# An antibody Fv against a DUF2845 domain-containing protein

Target, a DUF2845 domain-containing protein from uncultured Desulfobacter sp.: MRSYVNTYAFRCGDGKRNLASEGQHKYQILKDCGPPVSKEIVGVDESRGVYRIVEEWLYIINERGSKQMYLIKFDDKGIAVKIDWLGKQI

Starting Fv, with heavy (HC) and light (LC) chains each numbered sequentially: VH: EVKLEESGGGLVQPGGSMKLSCVASGFDFDNFEINWVRQSPEKGLEWVAEIQSEDNEEVTYYAESVKGRFTISSDKSKRSVYLQMNNLRAEDTGIYFCSLLDFDGYYWGQGTLVTVSS VL: QAVVTQESALTTSPGETVTLTCRSSTGASVRRYIVNWVQEKPDHLFTGLIGGMNIRFPGVPARFSGSLIGDKAALTITGAQTDDEAIYFCALEGSTNTVFGGGTKLTVL

Predicted structure:
């Protein structure tokens, strides 16, 4: 069974010289990391209270010869509220 | 298995030069992140320099305390990373480690001692 | 440049749970960095424990875990053992540099 791990930040972009981290706006992440491999709009009915997850981006990052998967969850203000490491792409 | 072995340390006078080597095995030498880190009683662990290699494109970073004096480089044919240290100062004294950060570990060598003294 | 602060020393006993912390001197949350934990034993034997704040490296005992608590990174040892007596460093990786904490000397009595 796969276990997702909240990792808060990961290196991205050309030469992995940038960081994607929780708290960043999605446009900053797009600028620094480039386009994700997929985007999914997950709707507004999935949230409670202050935080609503409305969009998720999947990144696949080639890190030292291994492809690693990261999922970024954005709230309705476009803020990355959760970054999960999903493990190695098989 | 990942193995790192440092060499090239020794006694050197202030203003002198020295080149450290890190021979590495057990991973893809086209894609790596290797750092030099030094340890001294006064400063503890201090990051010195980093080289990132991805598909033979290299990026290097340096601590402010060594920028302009130290150069990190690699030689893929020898599976080695180097630290060229110029204009050495007493505060550069310490045990120098190469380390590799990977998804299956954070590997460190056994270190090589550098002593900068008159 | 930011200073990374850790407790200088902590004492625990076998079987106890102990938590080591790691923070930036600027007060900014460490979630902005890639946080790693490494253990040092004599003679300068360094072993990586945790990467990416909370990802335990393969082969590292399950009693070690990493987390974010408020603005600090934390290394928790659940059920400490006598051979966990060591110095523990956190490292905060930014985009262009890395800063190590001063290390926490853990004594297990």
């Amino acid at each position: 069974m796969r276990s997702y791990v909240n990792t808060y930040a990961f290196r991205c972009g050309d030469g992995k010289r940038n960081l994607a981290s929780e708290g960043q706006h999605k446009y900053q992440i797009l600028k620094d990391c480039g386009p994700p491999v997929s985007k999914e709009i997950v709707g507004v009915d999935e949230s409670r209270g202050v935080y609503r997850i409305v969009e998720e981006w999947l990144y696949i990052i080639n890190e030292r010869g291994s492809k690693q998967m990261y999922l970024i969850k954005f709230d309705d203000k476009g803020i990355a509220v959760k970054i999960d490491w999903l493990g190695k792409q098989i | 298995e990942v193995k790192l072995e440092e060499s090239g340390g020794g006694l050197v006078q202030p203003g002198g030069s020295m080149k450290l080597s890190c021979v590495a095995s057990g991973f893809d030498f086209d894609n790596f992140e290797i750092n030099w880190v030094r340890q001294s009683p006064e400063k503890g662990l201090e990051w010195v320099a980093e080289i990132q290699s991805e598909d033979n494109e290299e990026v290097t970073y340096y601590a402010e305390s060594v920028k302009g004096r130290f150069t990190i480089s690699s030689d893929k044919s020898k599976r080695s990373v180097y630290l060229q240290m110029n204009n050495l100062r007493a505060e550069d004294t310490g045990i120098y480690f190469c380390s590799l950060l990977d998804f299956d570990g954070y590997y460190w060598g056994q270190g090589t001692l550098v002593t900068v003294s008159s | 440049q930011a200073v990374v602060t850790q407790e200088s020393a902590l004492t625990t006993s076998p079987g106890e749970t102990v938590t080591l912390t790691c923070r930036s001197s600027t007060g900014a949350s460490v979630r902005r960095y890639i946080v790693n934990w490494v253990q040092e034993k004599p003679d300068h034997l360094f072993t990586g424990l945790i990467g990416g704040m909370n990802i335990r490296f393969p082969g590292v005992p399950a009693r070690f875990s990493g987390s974010l608590i408020g603005d600090k990174a934390a290394l928790t040892i659940t059920g400490a053992q006598t051979d966990d007596e060591a110095i523990y460093f956190c490292a905060l990786e930014g985009s262009t540099n890395t800063v190590f904490g001063g290390g926490t000397k853990l004594t297990v009595l």

All structures and binding changes here were computed, not observed in experiments.

## LC Ile55 to Ser

Swapping LC Ile55 to Ser left predicted binding about level with the starting design, which remained the template. In CDR-L2, isoleucine had packed against target Val5 and Trp85, whereas serine only grazed Val5. New contacts elsewhere, including an LC Ser95 hydrogen bond to the target Arg17 backbone, may have compensated.

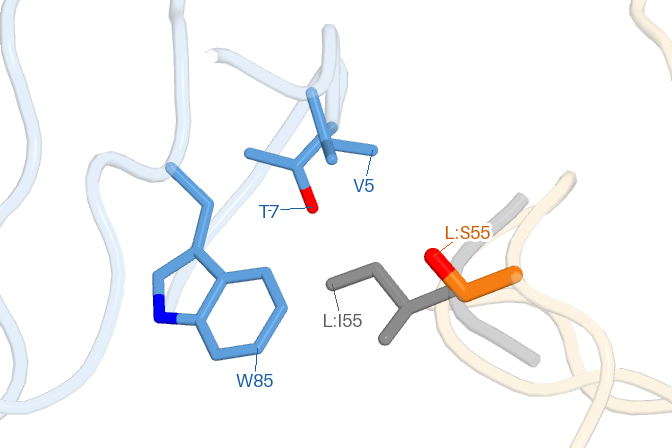
LC Ile55 to Ser near target Val5, Thr7 and Trp85, with the old side chain gray, the new one orange and target residues blue. In every panel, a dashed line is a polar contact in that particular model; the description keeps to bonds found in a majority of the models.

## LC Ile34 to Tyr

LC Ile34 to Tyr, in CDR-L1, made little predicted difference and was not kept. Isoleucine had covered target Ala9, Phe10, Arg11 and Leu19, and the ring still reached the latter two. HC Glu50 also shifted its salt bridge from target Arg11 to Arg17. Another bulky side chain apparently sufficed.

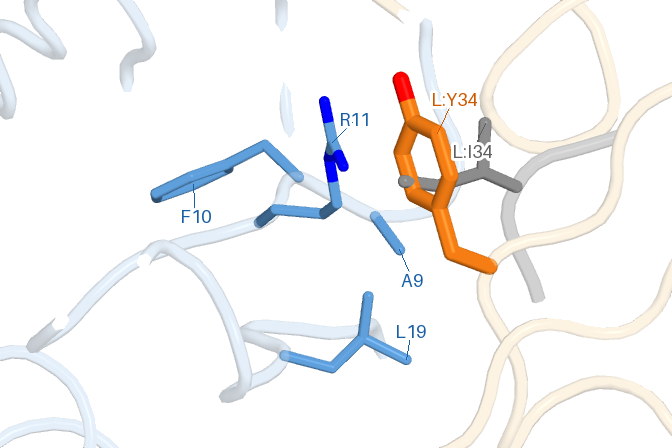
LC Ile34 to Tyr beside target Ala9, Phe10, Arg11 and Leu19.

## HC Glu54 to Tyr and HC Leu101 to Pro

The variant combining HC Glu54 to Tyr with HC Leu101 to Pro was predicted to bind better and became the template. Position 54, in CDR-H2, traded a salt bridge with target Lys16 for faint contact with Asn62, Glu63 and Arg64. Neither residue at 101 touched the target steadily. The contacts do not explain the gain, though proline may have stiffened CDR-H3.

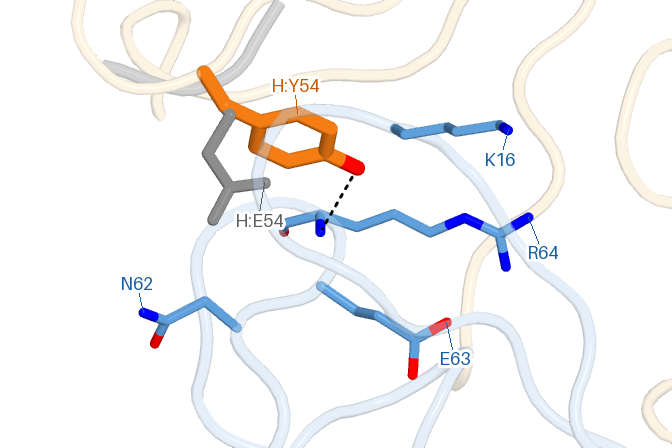
HC Glu54 to Tyr with target Lys16, Asn62, Glu63 and Arg64.

## HC Glu33 to Asn

Predicted binding hardly moved with HC Glu33 to Asn, so glutamate stayed. This CDR-H1 acid had formed a salt bridge with target Arg11, which neutral asparagine merely brushed. That charge pair seemed dispensable.

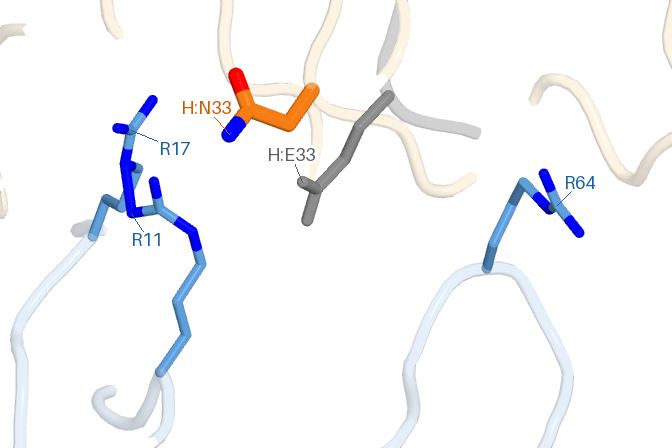
HC Glu33 to Asn near target Arg11, Arg17 and Arg64.

## HC Glu33 to Lys and LC Asn54 to Asp

With HC Glu33 to Lys and LC Asn54 to Asp, the variant was predicted to bind worse and was dropped. Glu33 had paired with target Arg11, and Asn54, in CDR-L2, had hydrogen-bonded to the target Asn6 backbone. The variant could not be placed reliably. Lysine might repel Arg11, but either swap could have been responsible.

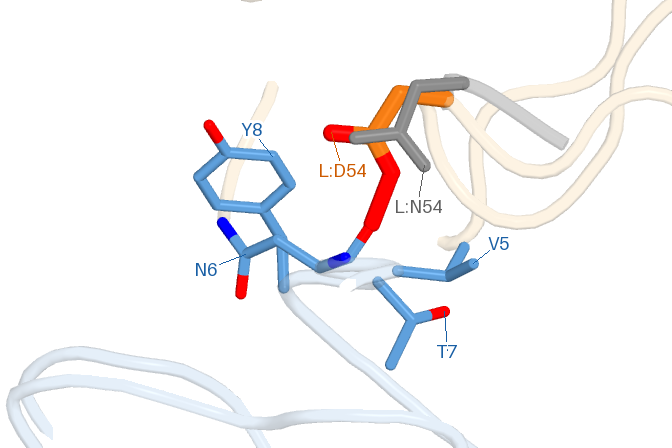
LC Asn54 to Asp beside target Val5, Asn6, Thr7 and Tyr8.

## HC Phe103 to Lys and LC Gly94 to Leu

HC Phe103 to Lys with LC Gly94 to Leu was predicted to bind about as well as the template, which stood. In CDR-H3, phenylalanine had rested on target Glu63, Gln68 and Trp85. Lysine packed against Trp85 and Tyr70 and hydrogen-bonded to the latter. In CDR-L3, leucine preserved glycine's backbone hydrogen bond to target Arg11. Neither original side chain looked essential.

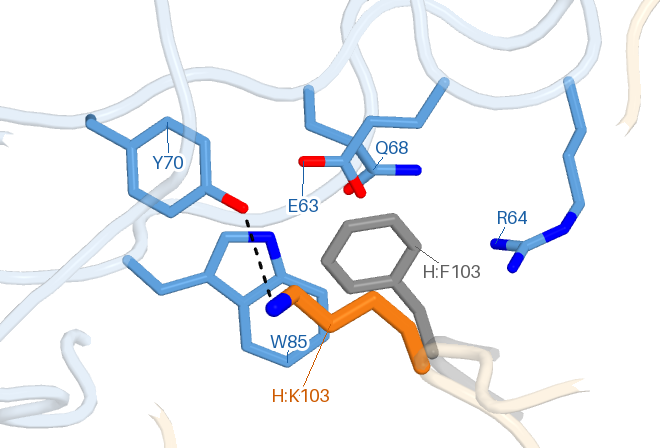
HC Phe103 to Lys among target Glu63, Gln68, Tyr70 and Trp85.

## LC Tyr33 to His and LC Gly94 to Val

Together, LC Tyr33 to His and LC Gly94 to Val were predicted to bind far worse and were discarded. Tyr33, in CDR-L1, had only skimmed target Ala9 and Leu19, while Gly94 had bonded to Arg11. No dependable binding mode emerged. Since leucine had fitted at 94, valine's branching near the backbone or the loss of tyrosine may have distorted the loops.

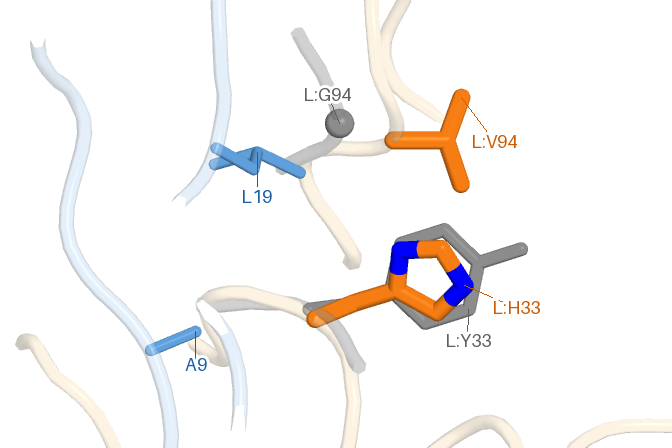
LC Gly94 to Val and LC Tyr33 to His with target Ala9 and Leu19.

## LC Asn54 to Ser

LC Asn54 to Ser was predicted to bind better, giving a new template. Both residues hydrogen-bonded to the target Asn6 backbone, and LC Ser95 lost its packing on target Asn18, so no added contact explains the gain. A shorter neutral side chain may make the same bond more easily.

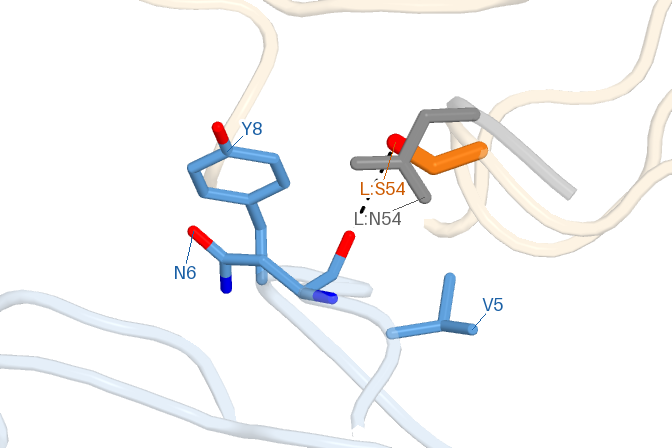
LC Asn54 to Ser beside target Val5, Asn6 and Tyr8.

## HC Gly26 to Arg and HC Asp28 to Val

Two CDR-H1 swaps, HC Gly26 to Arg and HC Asp28 to Val, left predicted binding essentially unchanged and were not adopted. Position 26 made no lasting contact either way. Valine packed on target Arg64 more than aspartate had, but HC Phe27 left that arginine and HC Glu33 lost a salt bridge with target Lys16, perhaps cancelling any benefit.

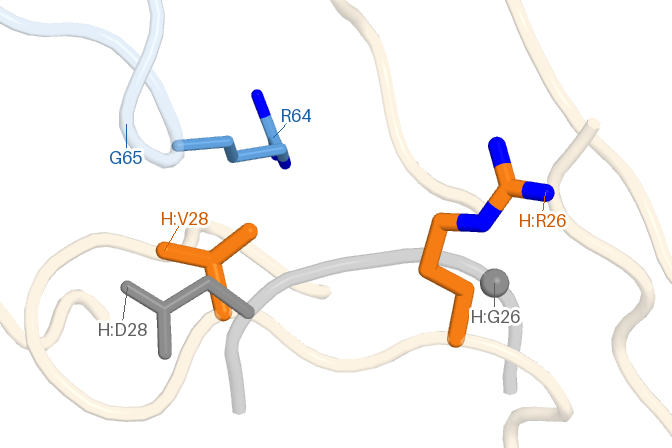
HC Asp28 to Val and HC Gly26 to Arg with target Arg64 and Gly65.

## HC Phe103 to Tyr and LC Ile34 to Thr

Pairing HC Phe103 to Tyr with LC Ile34 to Thr gave a variant predicted to bind worse, so the template held. Tyrosine kept phenylalanine's contact with target Gln68, left Glu63, and reached Arg64, Trp85 and, by a hydrogen bond, Tyr70. Threonine, smaller and more polar than isoleucine, retained little of the packing on target Ala9, Phe10, Arg11 and Leu19. That loss was the likelier cause, although it was not isolated.

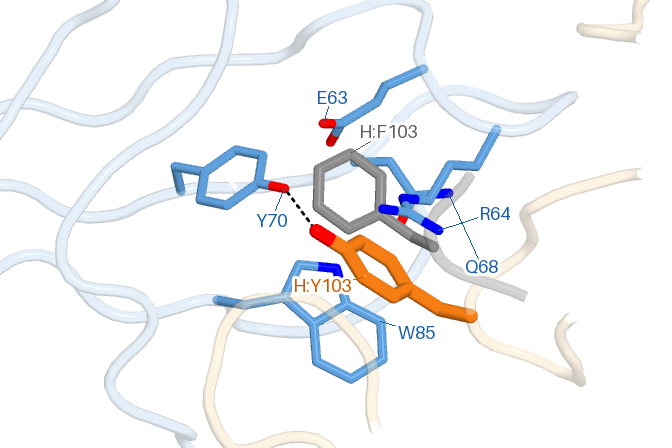
HC Phe103 to Tyr among target Arg64, Gln68, Tyr70 and Trp85.

## HC Asp102 to Gln

HC Asp102 to Gln, in CDR-H3, brought no clear predicted change and was set aside. Aspartate had formed a salt bridge with target Arg64 while lying close to negatively charged Glu63. Glutamine made only slight contact with Arg64. Attraction and repulsion had perhaps been in balance.

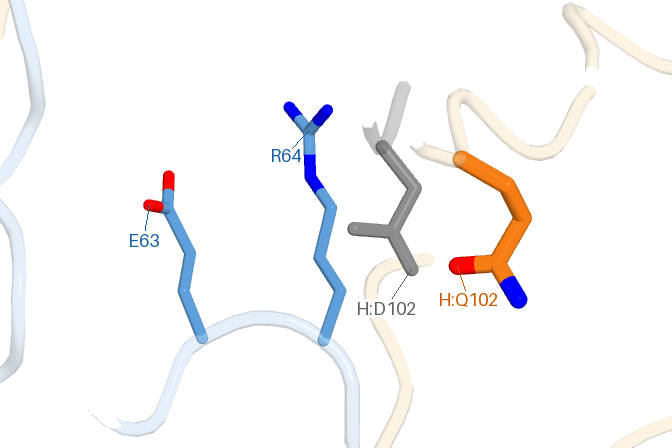
HC Asp102 to Gln beside target Glu63 and Arg64.

## HC Phe103 to Ile and LC Ile34 to Ser

A variant carrying HC Phe103 to Ile and LC Ile34 to Ser was predicted to bind far worse and was rejected. Isoleucine at 103 packed on target Gln68 and Trp85 instead of Glu63 and Gln68. Serine at 34 withdrew from target Ala9, Phe10 and Arg11 and scarcely reached Leu19. The pattern across tyrosine, threonine and serine suggested that 34 needs bulk, though both small residues came with swaps at 103.

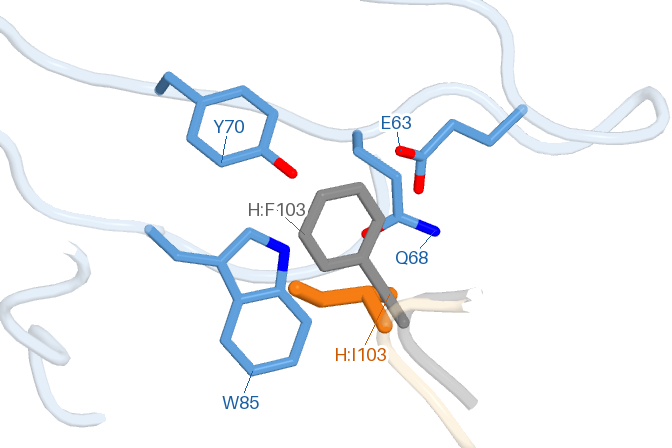
HC Phe103 to Ile near target Glu63, Gln68, Tyr70 and Trp85.

## HC Tyr54 to Trp and LC Glu93 to Phe

HC Tyr54 to Trp plus LC Glu93 to Phe was predicted to bind much like the template and was not carried forward. In this template, tyrosine had packed on target Gly15 and Lys16 and hydrogen-bonded to Lys16, whereas tryptophan just grazed Asn62. Phenylalanine, in CDR-L3, gave up glutamate's salt bridge with target Arg11. The contacts do not show why these losses cost so little.

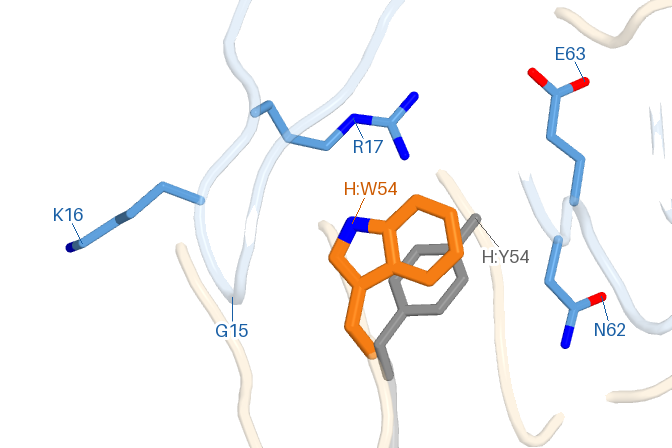
HC Tyr54 to Trp with target Gly15, Lys16, Asn62 and Glu63.

## HC Asp102 to Thr and HC Phe103 to Pro

With HC Asp102 to Thr and HC Phe103 to Pro, the variant was predicted to bind better and took over as the template. Threonine removed both the salt bridge with target Arg64 and the like charge near Glu63. Proline replaced packing on target Glu63 and Gln68 with light touches on Arg64, Ser66, Gln68 and Lys88. HC Gln52 gained packing on target Lys16 as HC Tyr54 left it. Because glutamine at 102 had changed little, a reshaped CDR-H3 seemed more plausible than charge removal alone.

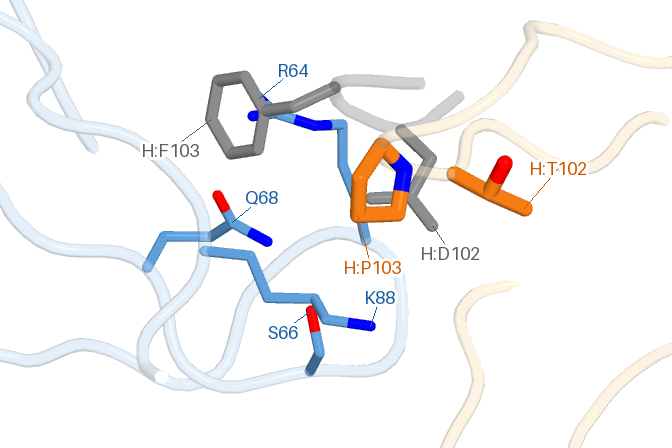
HC Phe103 to Pro and HC Asp102 to Thr near target Arg64, Ser66, Gln68 and Lys88, with the old binder overlaid on the new pose.

## LC Ser54 to Asp

The single swap LC Ser54 to Asp was predicted to bind far worse, and serine stayed. The hydrogen bond to the target Asn6 backbone disappeared, leaving marginal contact with Val5, Asn6 and Thr7. Unlike serine and asparagine, charged aspartate has no side-chain hydrogen to donate, which may explain this result and contribute to the earlier loss with aspartate here.

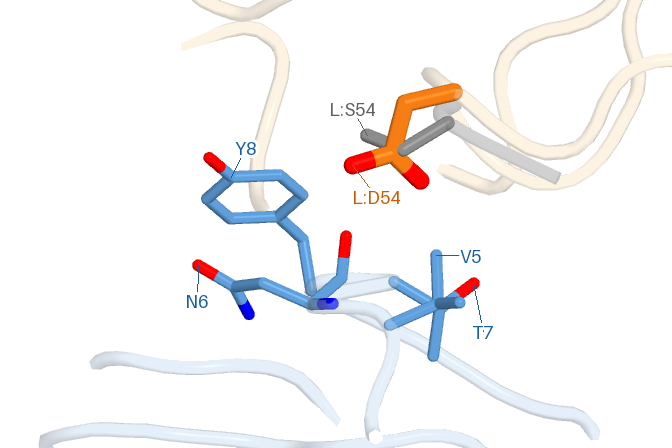
LC Ser54 to Asp beside target Val5, Asn6, Thr7 and Tyr8.

## HC Gln52 to Trp and LC Met53 to Leu

Combining HC Gln52 to Trp with LC Met53 to Leu produced a variant predicted to bind far worse, leaving the template unchanged. In CDR-H2, tryptophan kept glutamine's packing on target Lys16 and added Gly15. In CDR-L2, leucine packed on target Tyr8 as methionine had. These contacts leave the drop unexplained, although either less flexible side chain might have fitted poorly.

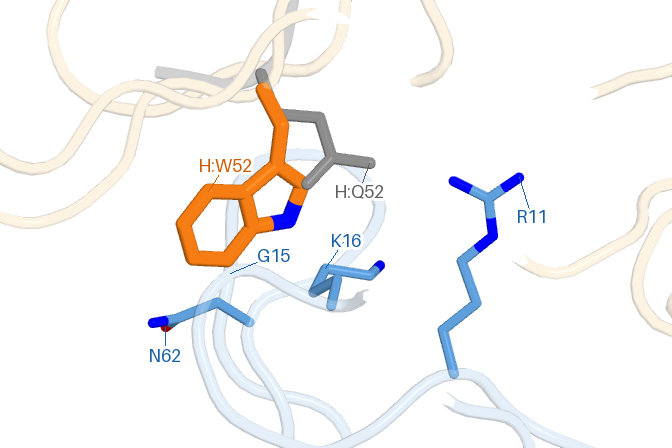
HC Gln52 to Trp near target Arg11, Gly15, Lys16 and Asn62.

## HC Tyr54 to Glu and HC Thr102 to Asp

Restoring two starting residues, HC Tyr54 to Glu and HC Thr102 to Asp, gave a variant predicted to bind worse, which was not kept. Tyrosine had by now packed on target Asn62 and Gly65 and hydrogen-bonded to the backbone of Glu63, Arg64 and Gly65. Glutamate bonded to the target Gly15 backbone instead. Aspartate regained its salt bridge with Arg64, along with its proximity to Glu63. Losing tyrosine's contacts may have outweighed the recovered charge pair.

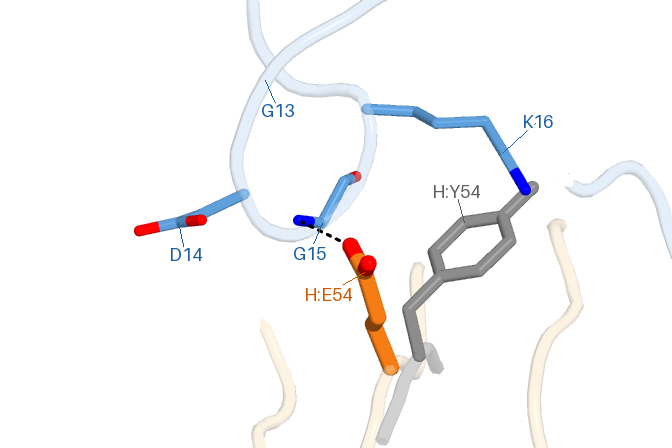
HC Tyr54 to Glu near target Gly13, Asp14, Gly15 and Lys16, with the old binder overlaid on the new pose.

## HC Asn31 to His and HC Asp55 to Ser

HC Asn31 to His with HC Asp55 to Ser was predicted to bind worse and was dropped. In CDR-H1, asparagine had packed on target Gly65, while histidine only brushed Arg64. In CDR-H2, serine lost aspartate's faint contact with target Asn62. Both swaps loosened contact with the same stretch of the target, which may account for the decline.

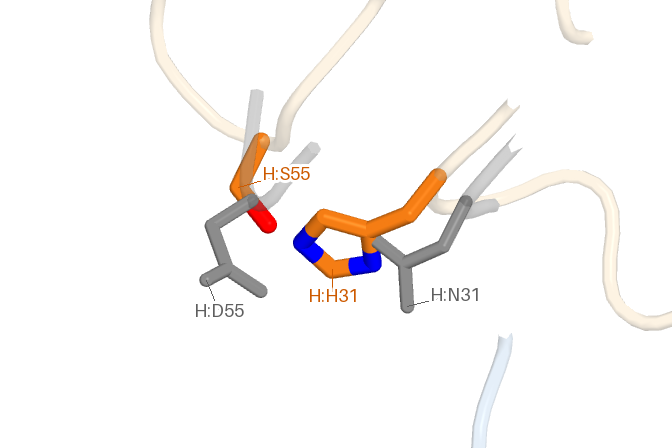
HC Asn31 to His and HC Asp55 to Ser, with the old binder overlaid on the new pose and no target residue close enough to draw.

## What the predictions favored

The best design carried HC Glu54 to Tyr, Leu101 to Pro, Asp102 to Thr and Phe103 to Pro, plus LC Asn54 to Ser. It was predicted to bind far better than the start, with a confidently modelled interface.

Final sequence: VH: EVKLEESGGGLVQPGGSMKLSCVASGFDFDNFEINWVRQSPEKGLEWVAEIQSYDNEEVTYYAESVKGRFTISSDKSKRSVYLQMNNLRAEDTGIYFCSLPTPDGYYWGQGTLVTVSS VL: QAVVTQESALTTSPGETVTLTCRSSTGASVRRYIVNWVQEKPDHLFTGLIGGMSIRFPGVPARFSGSLIGDKAALTITGAQTDDEAIYFCALEGSTNTVFGGGTKLTVL

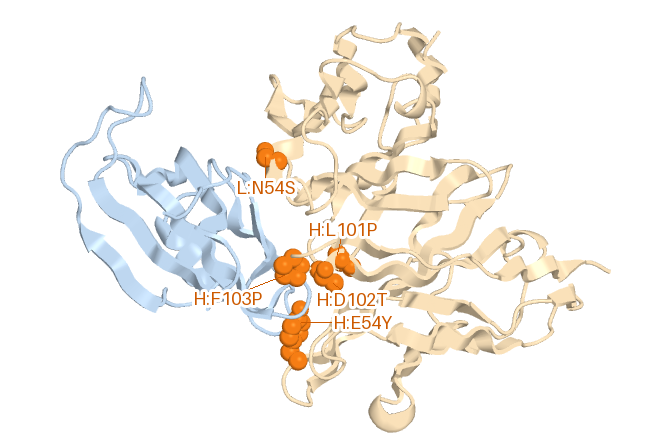
The final complex, with the target pale blue, the binder pale orange and side chains that differ from the start as orange spheres.

On the LC, the predictions favored a small neutral hydrogen-bond donor at 54, facing the target Asn6 backbone, and a bulky residue at 34, over target Ala9, Phe10, Arg11 and Leu19. LC Arg31, Met53 and Leu68 packed on target Tyr8.

On the HC, they favored tyrosine at 54 against target Asn62 to Gly65, with Asn31 on Gly65 and Gln52 on Lys16. CDR-H3 did best with Pro101, Thr102 and Pro103 near target Arg64, though none was tested alone. HC Glu33 paired with target Lys16, and HC Glu50 and LC Glu93 with Arg11, but individual salt bridges often seemed expendable.

The predictions argued most directly against aspartate at LC 54. Evidence from paired swaps also counted against small polar residues at LC 34, lysine at HC 33, and the combinations LC His33 with Val94, HC Trp52 with LC Leu53, HC Glu54 with Asp102, and HC His31 with Ser55.